The target is a head-tail adaptor protein from Burkholderiales.

Target sequence: MRIGQLDVRLTFQHPSGALDELGQPIPGGLQDVATVWAAVRPMGSNERVAAAQAQSGQTHVVTTRWSAALAAATGAWSVRLGARTFDVIGLPRCPDEGRQWLVFDCAERVPQ

Starting binder sequence: SEEEEKEIKKQKKKMIKFLKRIDPMKSIREAWSELDDFHEENDLEDKVTEMVNEKMDKIIDRKKAEEAAQ

A model of the two together, with the target as the first chain:
């Protein structure tokens, strides 16, 4: 598999479980896992129709190089591209049976 | 195992030579293509795969910063 160009810088995050000074969980607390070069592709029209029929909120496909840290991602993780935030859907995939790439199905959060 | 450690050391040496070749390259597109070739030509152990990918990300960071400064 050749992606061509990894042209955006993404920061992957997971819930931190951090506690405040009173020992209470900090709501919405996130811990950075890694910041990597990646490709972010919006889904095409046919892909979005298929996702809607499966009741998936997926809007984008994210591709990175393989690493053990990112391979551990789950649906609790999120990804930052500047001000844009994406939620990871399910588990990442390793296409082509190699450990060269990781592919993430993502849903972009829309600002309220 | 001792045999696995020897293979990792061999692959690390190949990685270092590869990264030294990539470091002065001006074309980011070519640098990514060279990394693809490196992975295809070598059946890297997981540790080395992760290491070369991480070091490559940092090299591309520097090249992007150099482009932005021009």
């Amino acid at each position: 598999m050749r992606i061509g160009q990894l042209d955006v810088r993404l920061t992957f995050q997971h819930p931190s479980g951090a506690l405040d000074e009173l020992g209470q969980p900090i709501p919405g607390g996130l811990q950075d896992v890694a910041t990597v070069w990646a490709a972010v592709r919006p889904m095409g029209s046919n892909e979005r129709v298929a996702a809607a029929q499966a009741q998936s909120g997926q809007t984008h496909v994210v591709t990175t190089r393989w690493s053990a840290a990112l391979a551990a991602a789950t649906g609790a993780w999120s990804v930052r591209l500047g001000a844009r935030t994406f939620d990871v859907i399910g588990l990442p995939r390793c296409p082509d049976e190699g450990r060269q790439w990781l592919v993430f199905d993502c849903a972009e959060r829309v600002p309220q | 195992s001792e045999e696995e450690e020897k293979e990792i050391k061999k692959q690390k040496k190949k990685m270092i030579k590869f990264l030294k070749r990539i470091d002065p390259m001006k074309s980011i597109r070519e640098a990514w293509s060279e990394l693809d070739d490196f992975h295809e030509e070598n059946d890297l152990e997981d540790k080395v795969t992760e290491m070369v990918n991480e070091k490559m990300d940092k090299i591309i960071d520097r090249k992007k910063a150099e482009e932005a400064a021009q």

All structures and binding outcomes described here are computed predictions, not measurements.

The first candidate replaces Trp32, in the binder's second helix, with Met. There is reason to expect that this makes binding much weaker. Trp32 lies against the target's Leu6, Trp37 and Arg65, and with Met the model finds no reliable placement for the binder. The broad, rigid indole probably spans these side chains in a way a thin, flexible chain cannot. The starting design remains the incumbent.

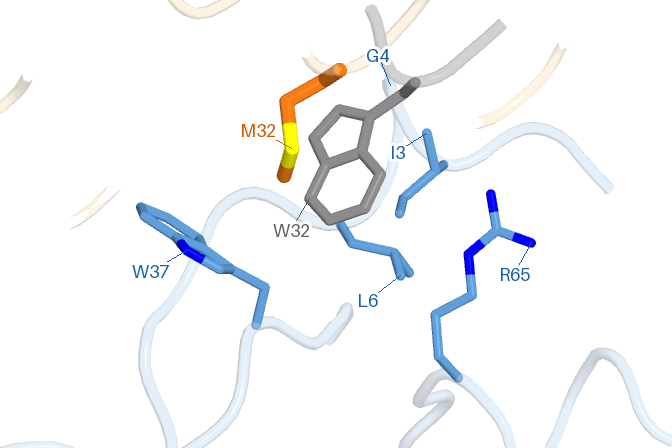
Trp32 to Met, with the old side chain in gray, the new one in orange and target residues, including Leu6, Trp37 and Arg65, in blue. In every panel, a dashed line is a polar contact in that particular model; the text goes by what most predictions agree on, which may be fewer bonds.

The next candidate makes two replacements in the same helix, Leu35 to Gln and His39 to Val. Once both are in the sequence, predicted affinity is lower. Leu35 rests on the target's Arg65 and His39 on its Gln100, but the variant has no dependable bound arrangement. Gln brings polarity to a nonpolar contact and Val removes a polar ring, so either could be responsible. Neither is kept.

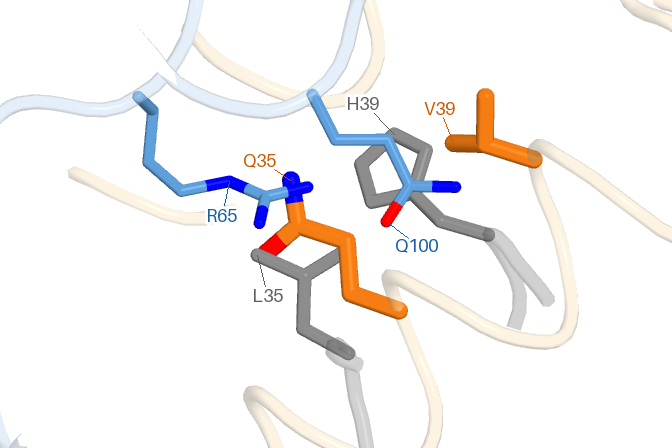
Leu35 to Gln and His39 to Val, with target Arg65 and Gln100.

In the binder's third helix, Glu50 becomes Asp. If tested, this candidate should come out ahead of the incumbent. Like Glu, Asp touches the target's Ser67 and hydrogen-bonds to the backbone of Ala68, while the neighboring binder residue Thr49 gains a contact with target Trp66. The shorter acid may make the same bond with less flexibility to give up, and may let the helix settle closer. This design becomes the incumbent.

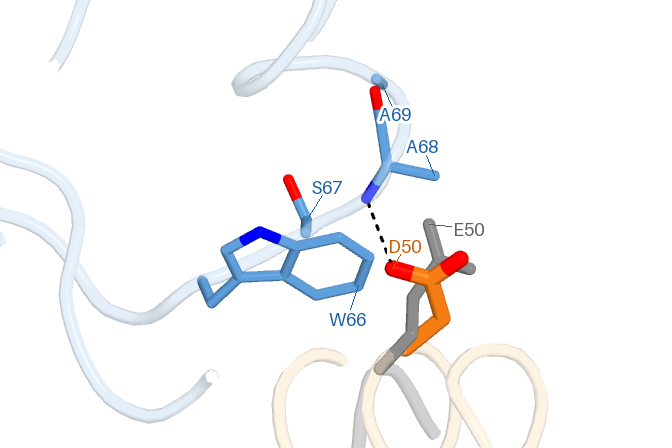
Glu50 to Asp, with target Trp66, Ser67, Ala68 and Ala69.

Next, His39 to Leu in the second helix is paired with Asp57 to Tyr in the third. We can expect much weaker binding from this pair. His39 had been touching the target's Gln100. Asp57 had formed a salt bridge with target Arg9, lain against Val36 and Trp37, and hydrogen-bonded to the Trp37 backbone. The variant cannot be docked with confidence. Trading a well-connected charge for a bulky ring is a plausible cause, but the replacements cannot be separated, and both are dropped.

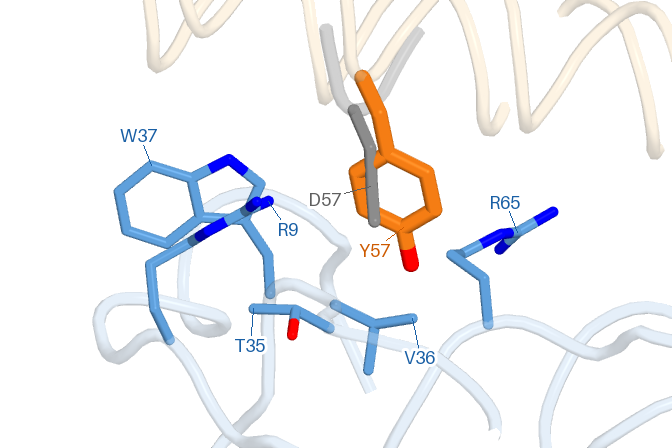
Asp57 to Tyr, with target Arg9, Thr35, Val36, Trp37 and Arg65.

Another candidate changes Asn53, in the middle of the third helix, to Tyr. With this in the sequence, modelled affinity is far lower. Asn53 fits against the target's Arg65 and hydrogen-bonds to the backbone of Trp66, whereas the Tyr variant finds no convincing position. A small amide suits a close approach to the main chain, where a phenol ring probably has no room. Asn stays.

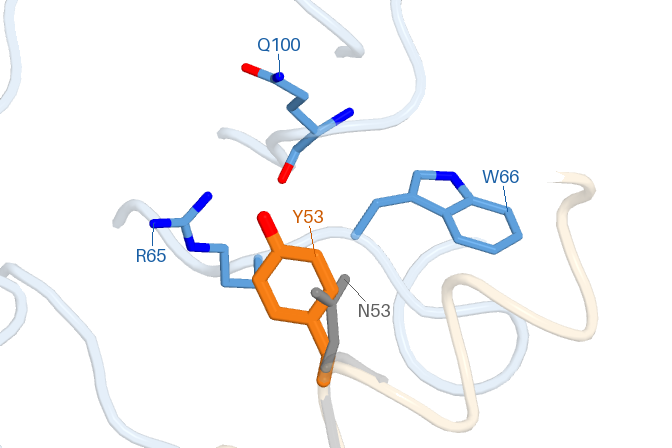
Asn53 to Tyr, laid onto the earlier design's pose, with target Arg65, Trp66 and Gln100.

Trp32 to Met comes up again, now alongside Asp50. In a test, it should fall far behind the incumbent. The indole's contacts with target Leu6, Trp37 and Arg65 again give way to an uncertain complex. The gain at position 50 evidently cannot make up for the ring, and Trp is retained.

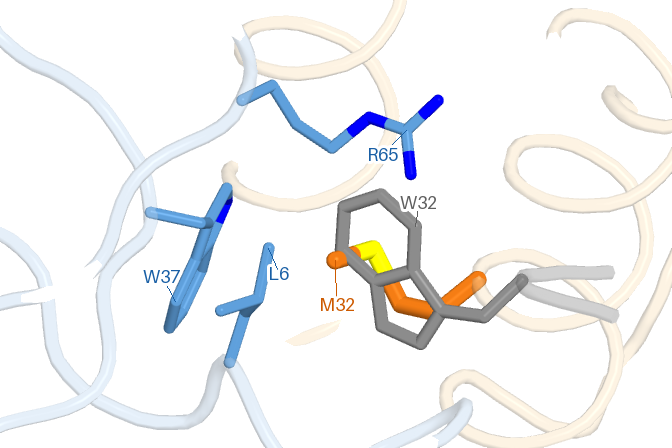
Trp32 to Met, with target Leu6, Trp37 and Arg65.

The following candidate takes the binder's Asp50 to Tyr. There are grounds to expect that this weakens binding greatly. Asp sits against target Ser67 and bonds to the Ala68 backbone, and with Tyr no trustworthy complex emerges. Since both Glu and Asp make that bond, this loop seems to suit a carboxylate, preferably a compact one. Asp50 is kept.

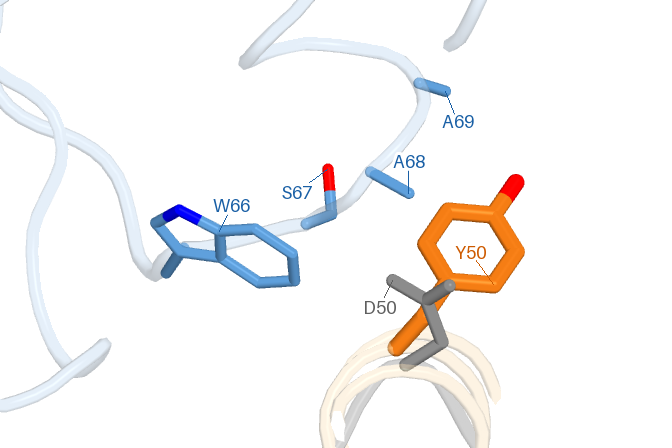
Asp50 to Tyr, with target Trp66, Ser67, Ala68 and Ala69.

Back in the second helix, Leu35 is replaced by Ala. Once it is in place, computed affinity is much lower. Leu leans on the target's Arg65, which Ala scarcely reaches. Elsewhere the binder gains contacts from Arg29 to target Gly4 and from Trp32 to Ile3, plus a hydrogen bond from Asn53 to Arg65, but both Trp32 and Asp57 lose their close fit against target Trp37. Leucine's bulk may hold the helices at the angle that engages that tryptophan. The incumbent stands.

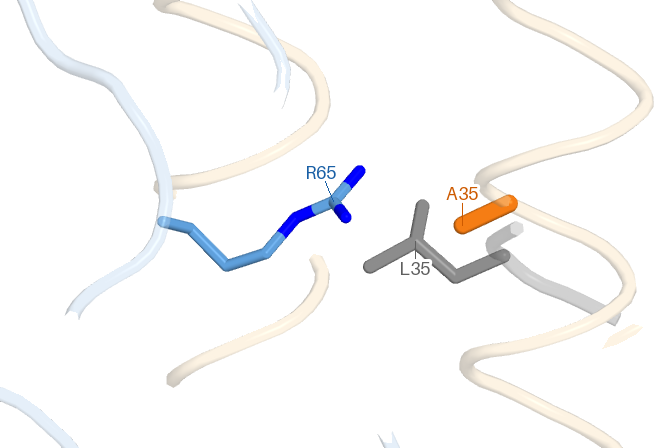
Leu35 to Ala, with target Arg65.

Two third-helix replacements follow, Asp46 to Pro and Asp50 to Glu. If tested, this candidate should finish behind the incumbent. Asp46 lies against the target's Trp66 and Arg99 and forms a salt bridge with the latter, while Pro keeps only a plain contact with Arg99. Glu50 preserves the Ser67 contact and the Ala68 backbone bond, and also rests against Ala68. Binder Trp32 picks up target Gln5. The lost salt bridge may matter, but Glu50 has already fared worse than Asp, so proline's share is unclear. Both are set aside.

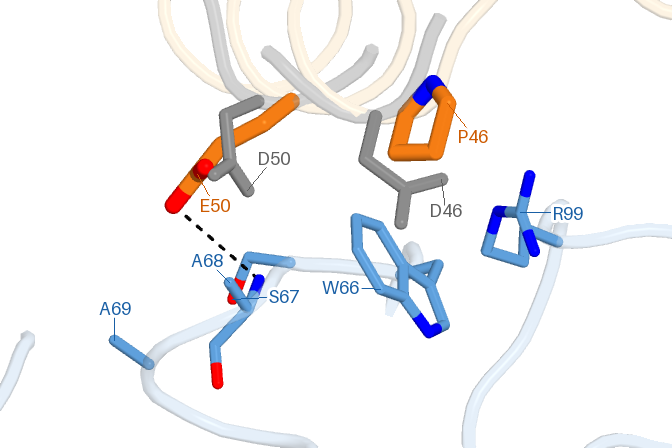
Asp46 to Pro and Asp50 to Glu, with target Trp66, Ser67, Ala68, Ala69 and Arg99.

Late in the second helix, Glu40 is changed to Asp. There is reason to expect that binding becomes much weaker. Glu40 forms a salt bridge with target Arg2 in the starting design, but in the incumbent it only grazes Gln100. Even so, the Asp variant has no reliable placement. The contacts do not explain this, although Asp is generally a poorer helix former. Glu40 remains.

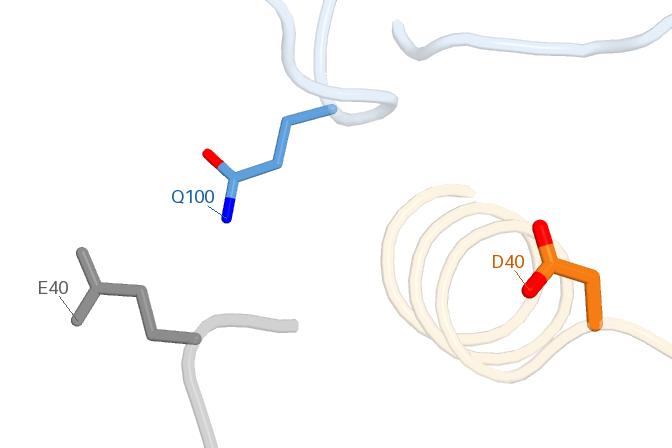
Glu40 to Asp, laid onto the earlier design's pose, with target Gln100.

The binder's His39 now becomes Met. With this replacement, predicted affinity is lower. His rests against the target's Gln100, while Met gives that up and only brushes Arg65 and Arg99. A polar ring seems better matched to this polar patch, which would also fit the earlier candidates carrying Val or Leu here, though each had a second replacement. His39 is retained.

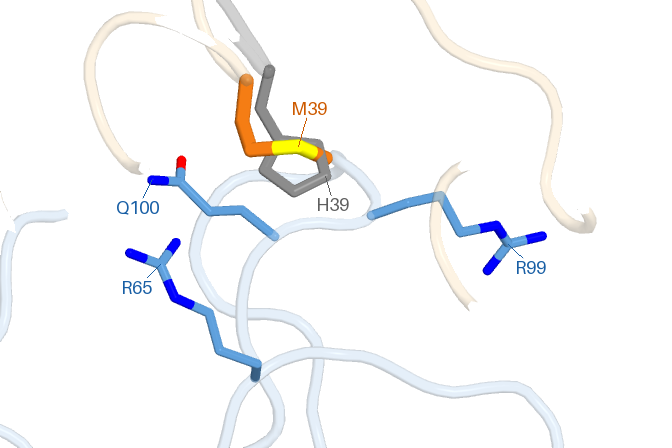
His39 to Met, with target Arg65, Arg99 and Gln100.

Another candidate turns the binder's Leu35 into Phe. Put to the test, it should trail the incumbent by a wide margin. Leu fits against target Arg65, and with Phe the model cannot settle on a bound position. Taken with Ala and, less cleanly, Gln, this suggests a site that needs leucine's size and shape as well as its nonpolar character. Leu stays.

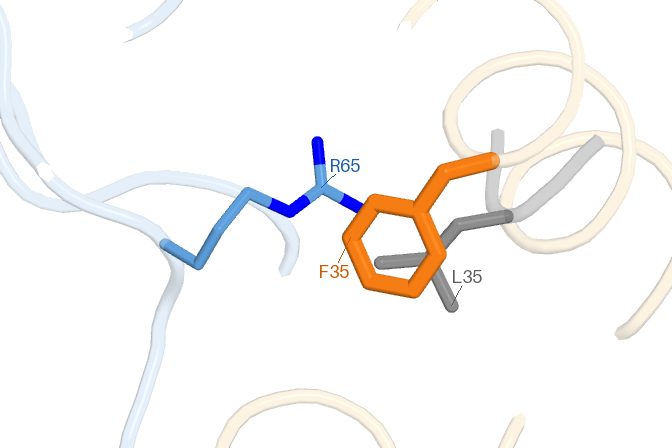
Leu35 to Phe, with target Arg65.

Leu35 to Ala then returns with a replacement at its helix neighbor, Asp36 to Glu. We can expect the pair to make binding far weaker. Ala again hardly meets the target's Arg65. Asp36 had a salt bridge to that arginine, whereas Glu instead bonds to the backbone of target Ile3 and lies against Trp101. Binder Arg29 gains a contact with Gly4, and new hydrogen bonds run from His39 to the Arg99 backbone and from Asn53 to Arg65. Ala35 alone is already very costly, so we can say only that Glu36 does not rescue it. Neither is carried forward.

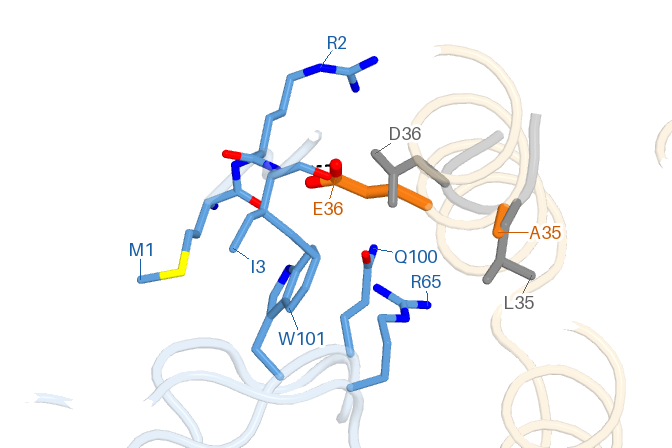
Leu35 to Ala and Asp36 to Glu, with target Ile3, Arg65 and Trp101 among the residues drawn.

In the third helix, Thr49 to Asn is combined with Asn53 to Tyr. Once these are in the sequence, modelled affinity is much lower. Thr49 had touched target Trp66, and Asn53 had met Arg65 and the Trp66 backbone, but the variant yields no credible complex. Tyr53 does this by itself, so we learn little about Asn49. The incumbent is unchanged.

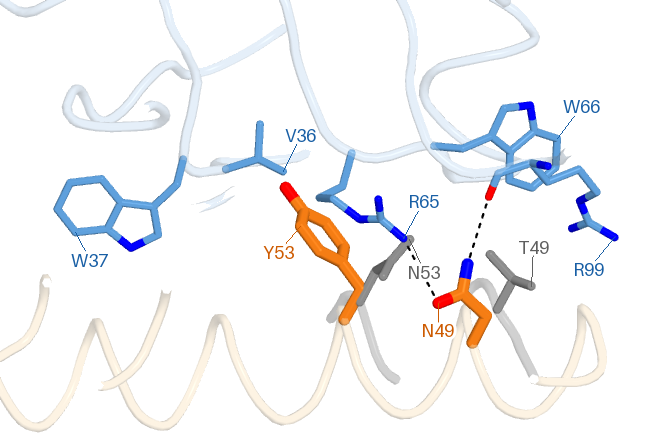
Thr49 to Asn and Asn53 to Tyr, with target Arg65, Trp66 and Arg99 among the residues drawn.

The next candidate pairs Lys13 to Glu, in the first helix, with Ile60 to Val, in the third. If tested, it should come out ahead of the incumbent. Position 13 has no lasting contact with the target as either residue, and Val60 lies against target Trp37 just as Ile did, so the contacts do not account for the gain. Glu might relieve repulsion in a lysine-rich stretch of the binder, or Val might fit the indole more comfortably. Both pass into the new incumbent, with the credit unassigned.

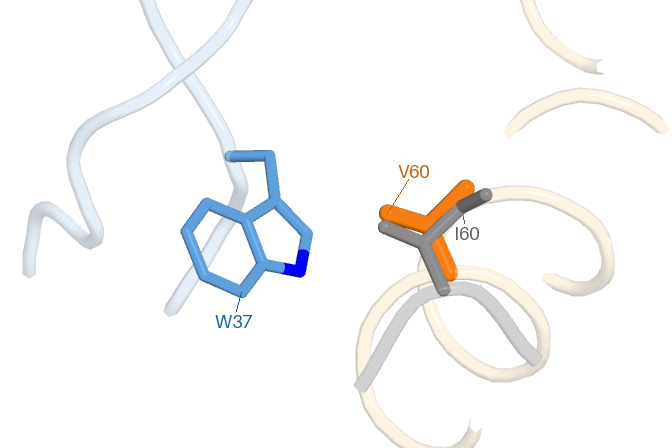
Ile60 to Val, with target Trp37.

Thr49, in the third helix, is then replaced by Ile. There is reason to expect that this makes binding stronger. Both side chains sit against the target's Trp66 and Arg99. Ile keeps threonine's branching but offers more nonpolar surface, which probably suits the indole and the aliphatic part of the arginine. Farther along, binder Asp57 exchanges its hydrogen bond to the target's Trp37 backbone for one from its own backbone to Trp37. Ile49 joins the incumbent.

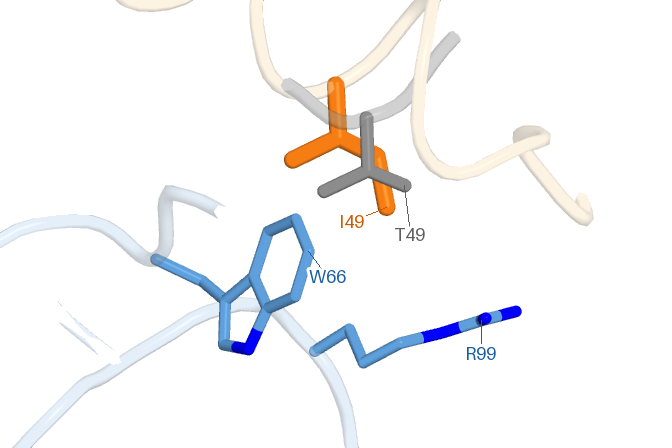
Thr49 to Ile, with target Trp66 and Arg99.

In the loop between the second and third helices, Leu44 becomes Asp. With it in the sequence, predicted affinity is far lower. Leu44 has no persistent contact with the target, yet the Asp variant cannot be placed with any certainty. The interface offers no explanation, though the leucine may help hold the binder's own helices together. It is kept.

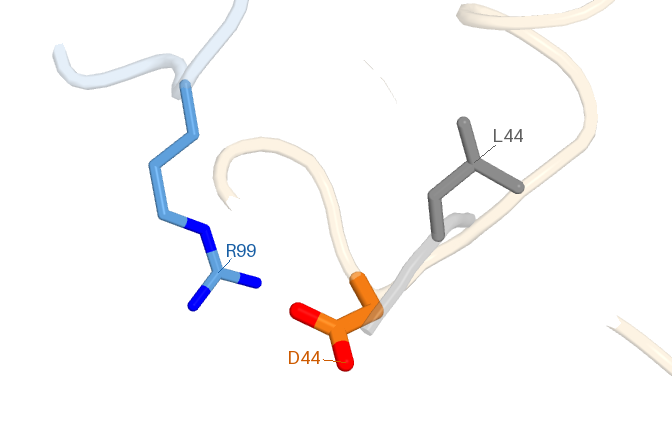
Leu44 to Asp, laid onto the earlier design's pose, with target Arg99.

The best design therefore carries Lys13 to Glu, Thr49 to Ile, Glu50 to Asp and Ile60 to Val. It is predicted to bind far better than the starting design, and its interface is modelled with confidence.

Final binder sequence: SEEEEKEIKKQKEKMIKFLKRIDPMKSIREAWSELDDFHEENDLEDKVIDMVNEKMDKIVDRKKAEEAAQ

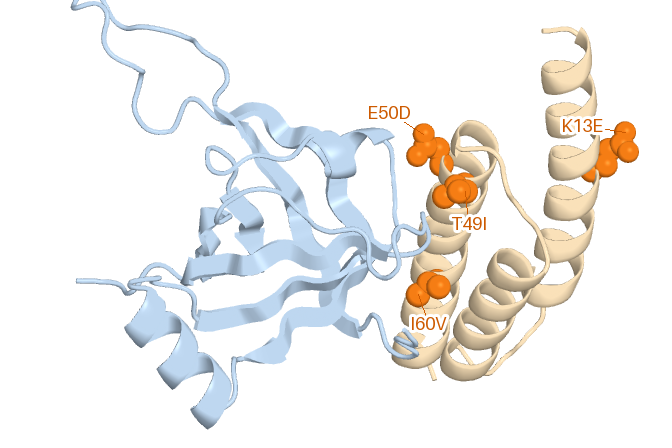
The whole final complex, with the target in pale blue, the binder in pale orange and the side chains that differ from the start as orange spheres.

For this target, the predictions favor a binder whose second and third helices meet exposed tryptophans and arginines with closely fitted nonpolar side chains and short acids. They favor a broad aromatic, Trp32, across target Leu6, Trp37 and Arg65, with Leu35 against Arg65 and Ile49 against Trp66 and Arg99. Binder Val60 and Lys64 cover more of Trp37. Where the target offers backbone, small polar residues are preferred: Asn53 for Trp66, Asp50 for Ala68, and His39, which bonds to the Arg99 backbone beside Gln100. The best model also pairs binder Asp36 with Arg65, Asp46 with Arg99, and Asp57 and Asp61 with Arg9, though none of these acids is varied alone.

The predictions argue against Met at binder positions 32 and 39, Ala or Phe at 35, and Tyr at 50 or 53. They also disfavor Asp in place of Glu40 or Leu44, so a residue that makes little contact with the target is not necessarily free to change.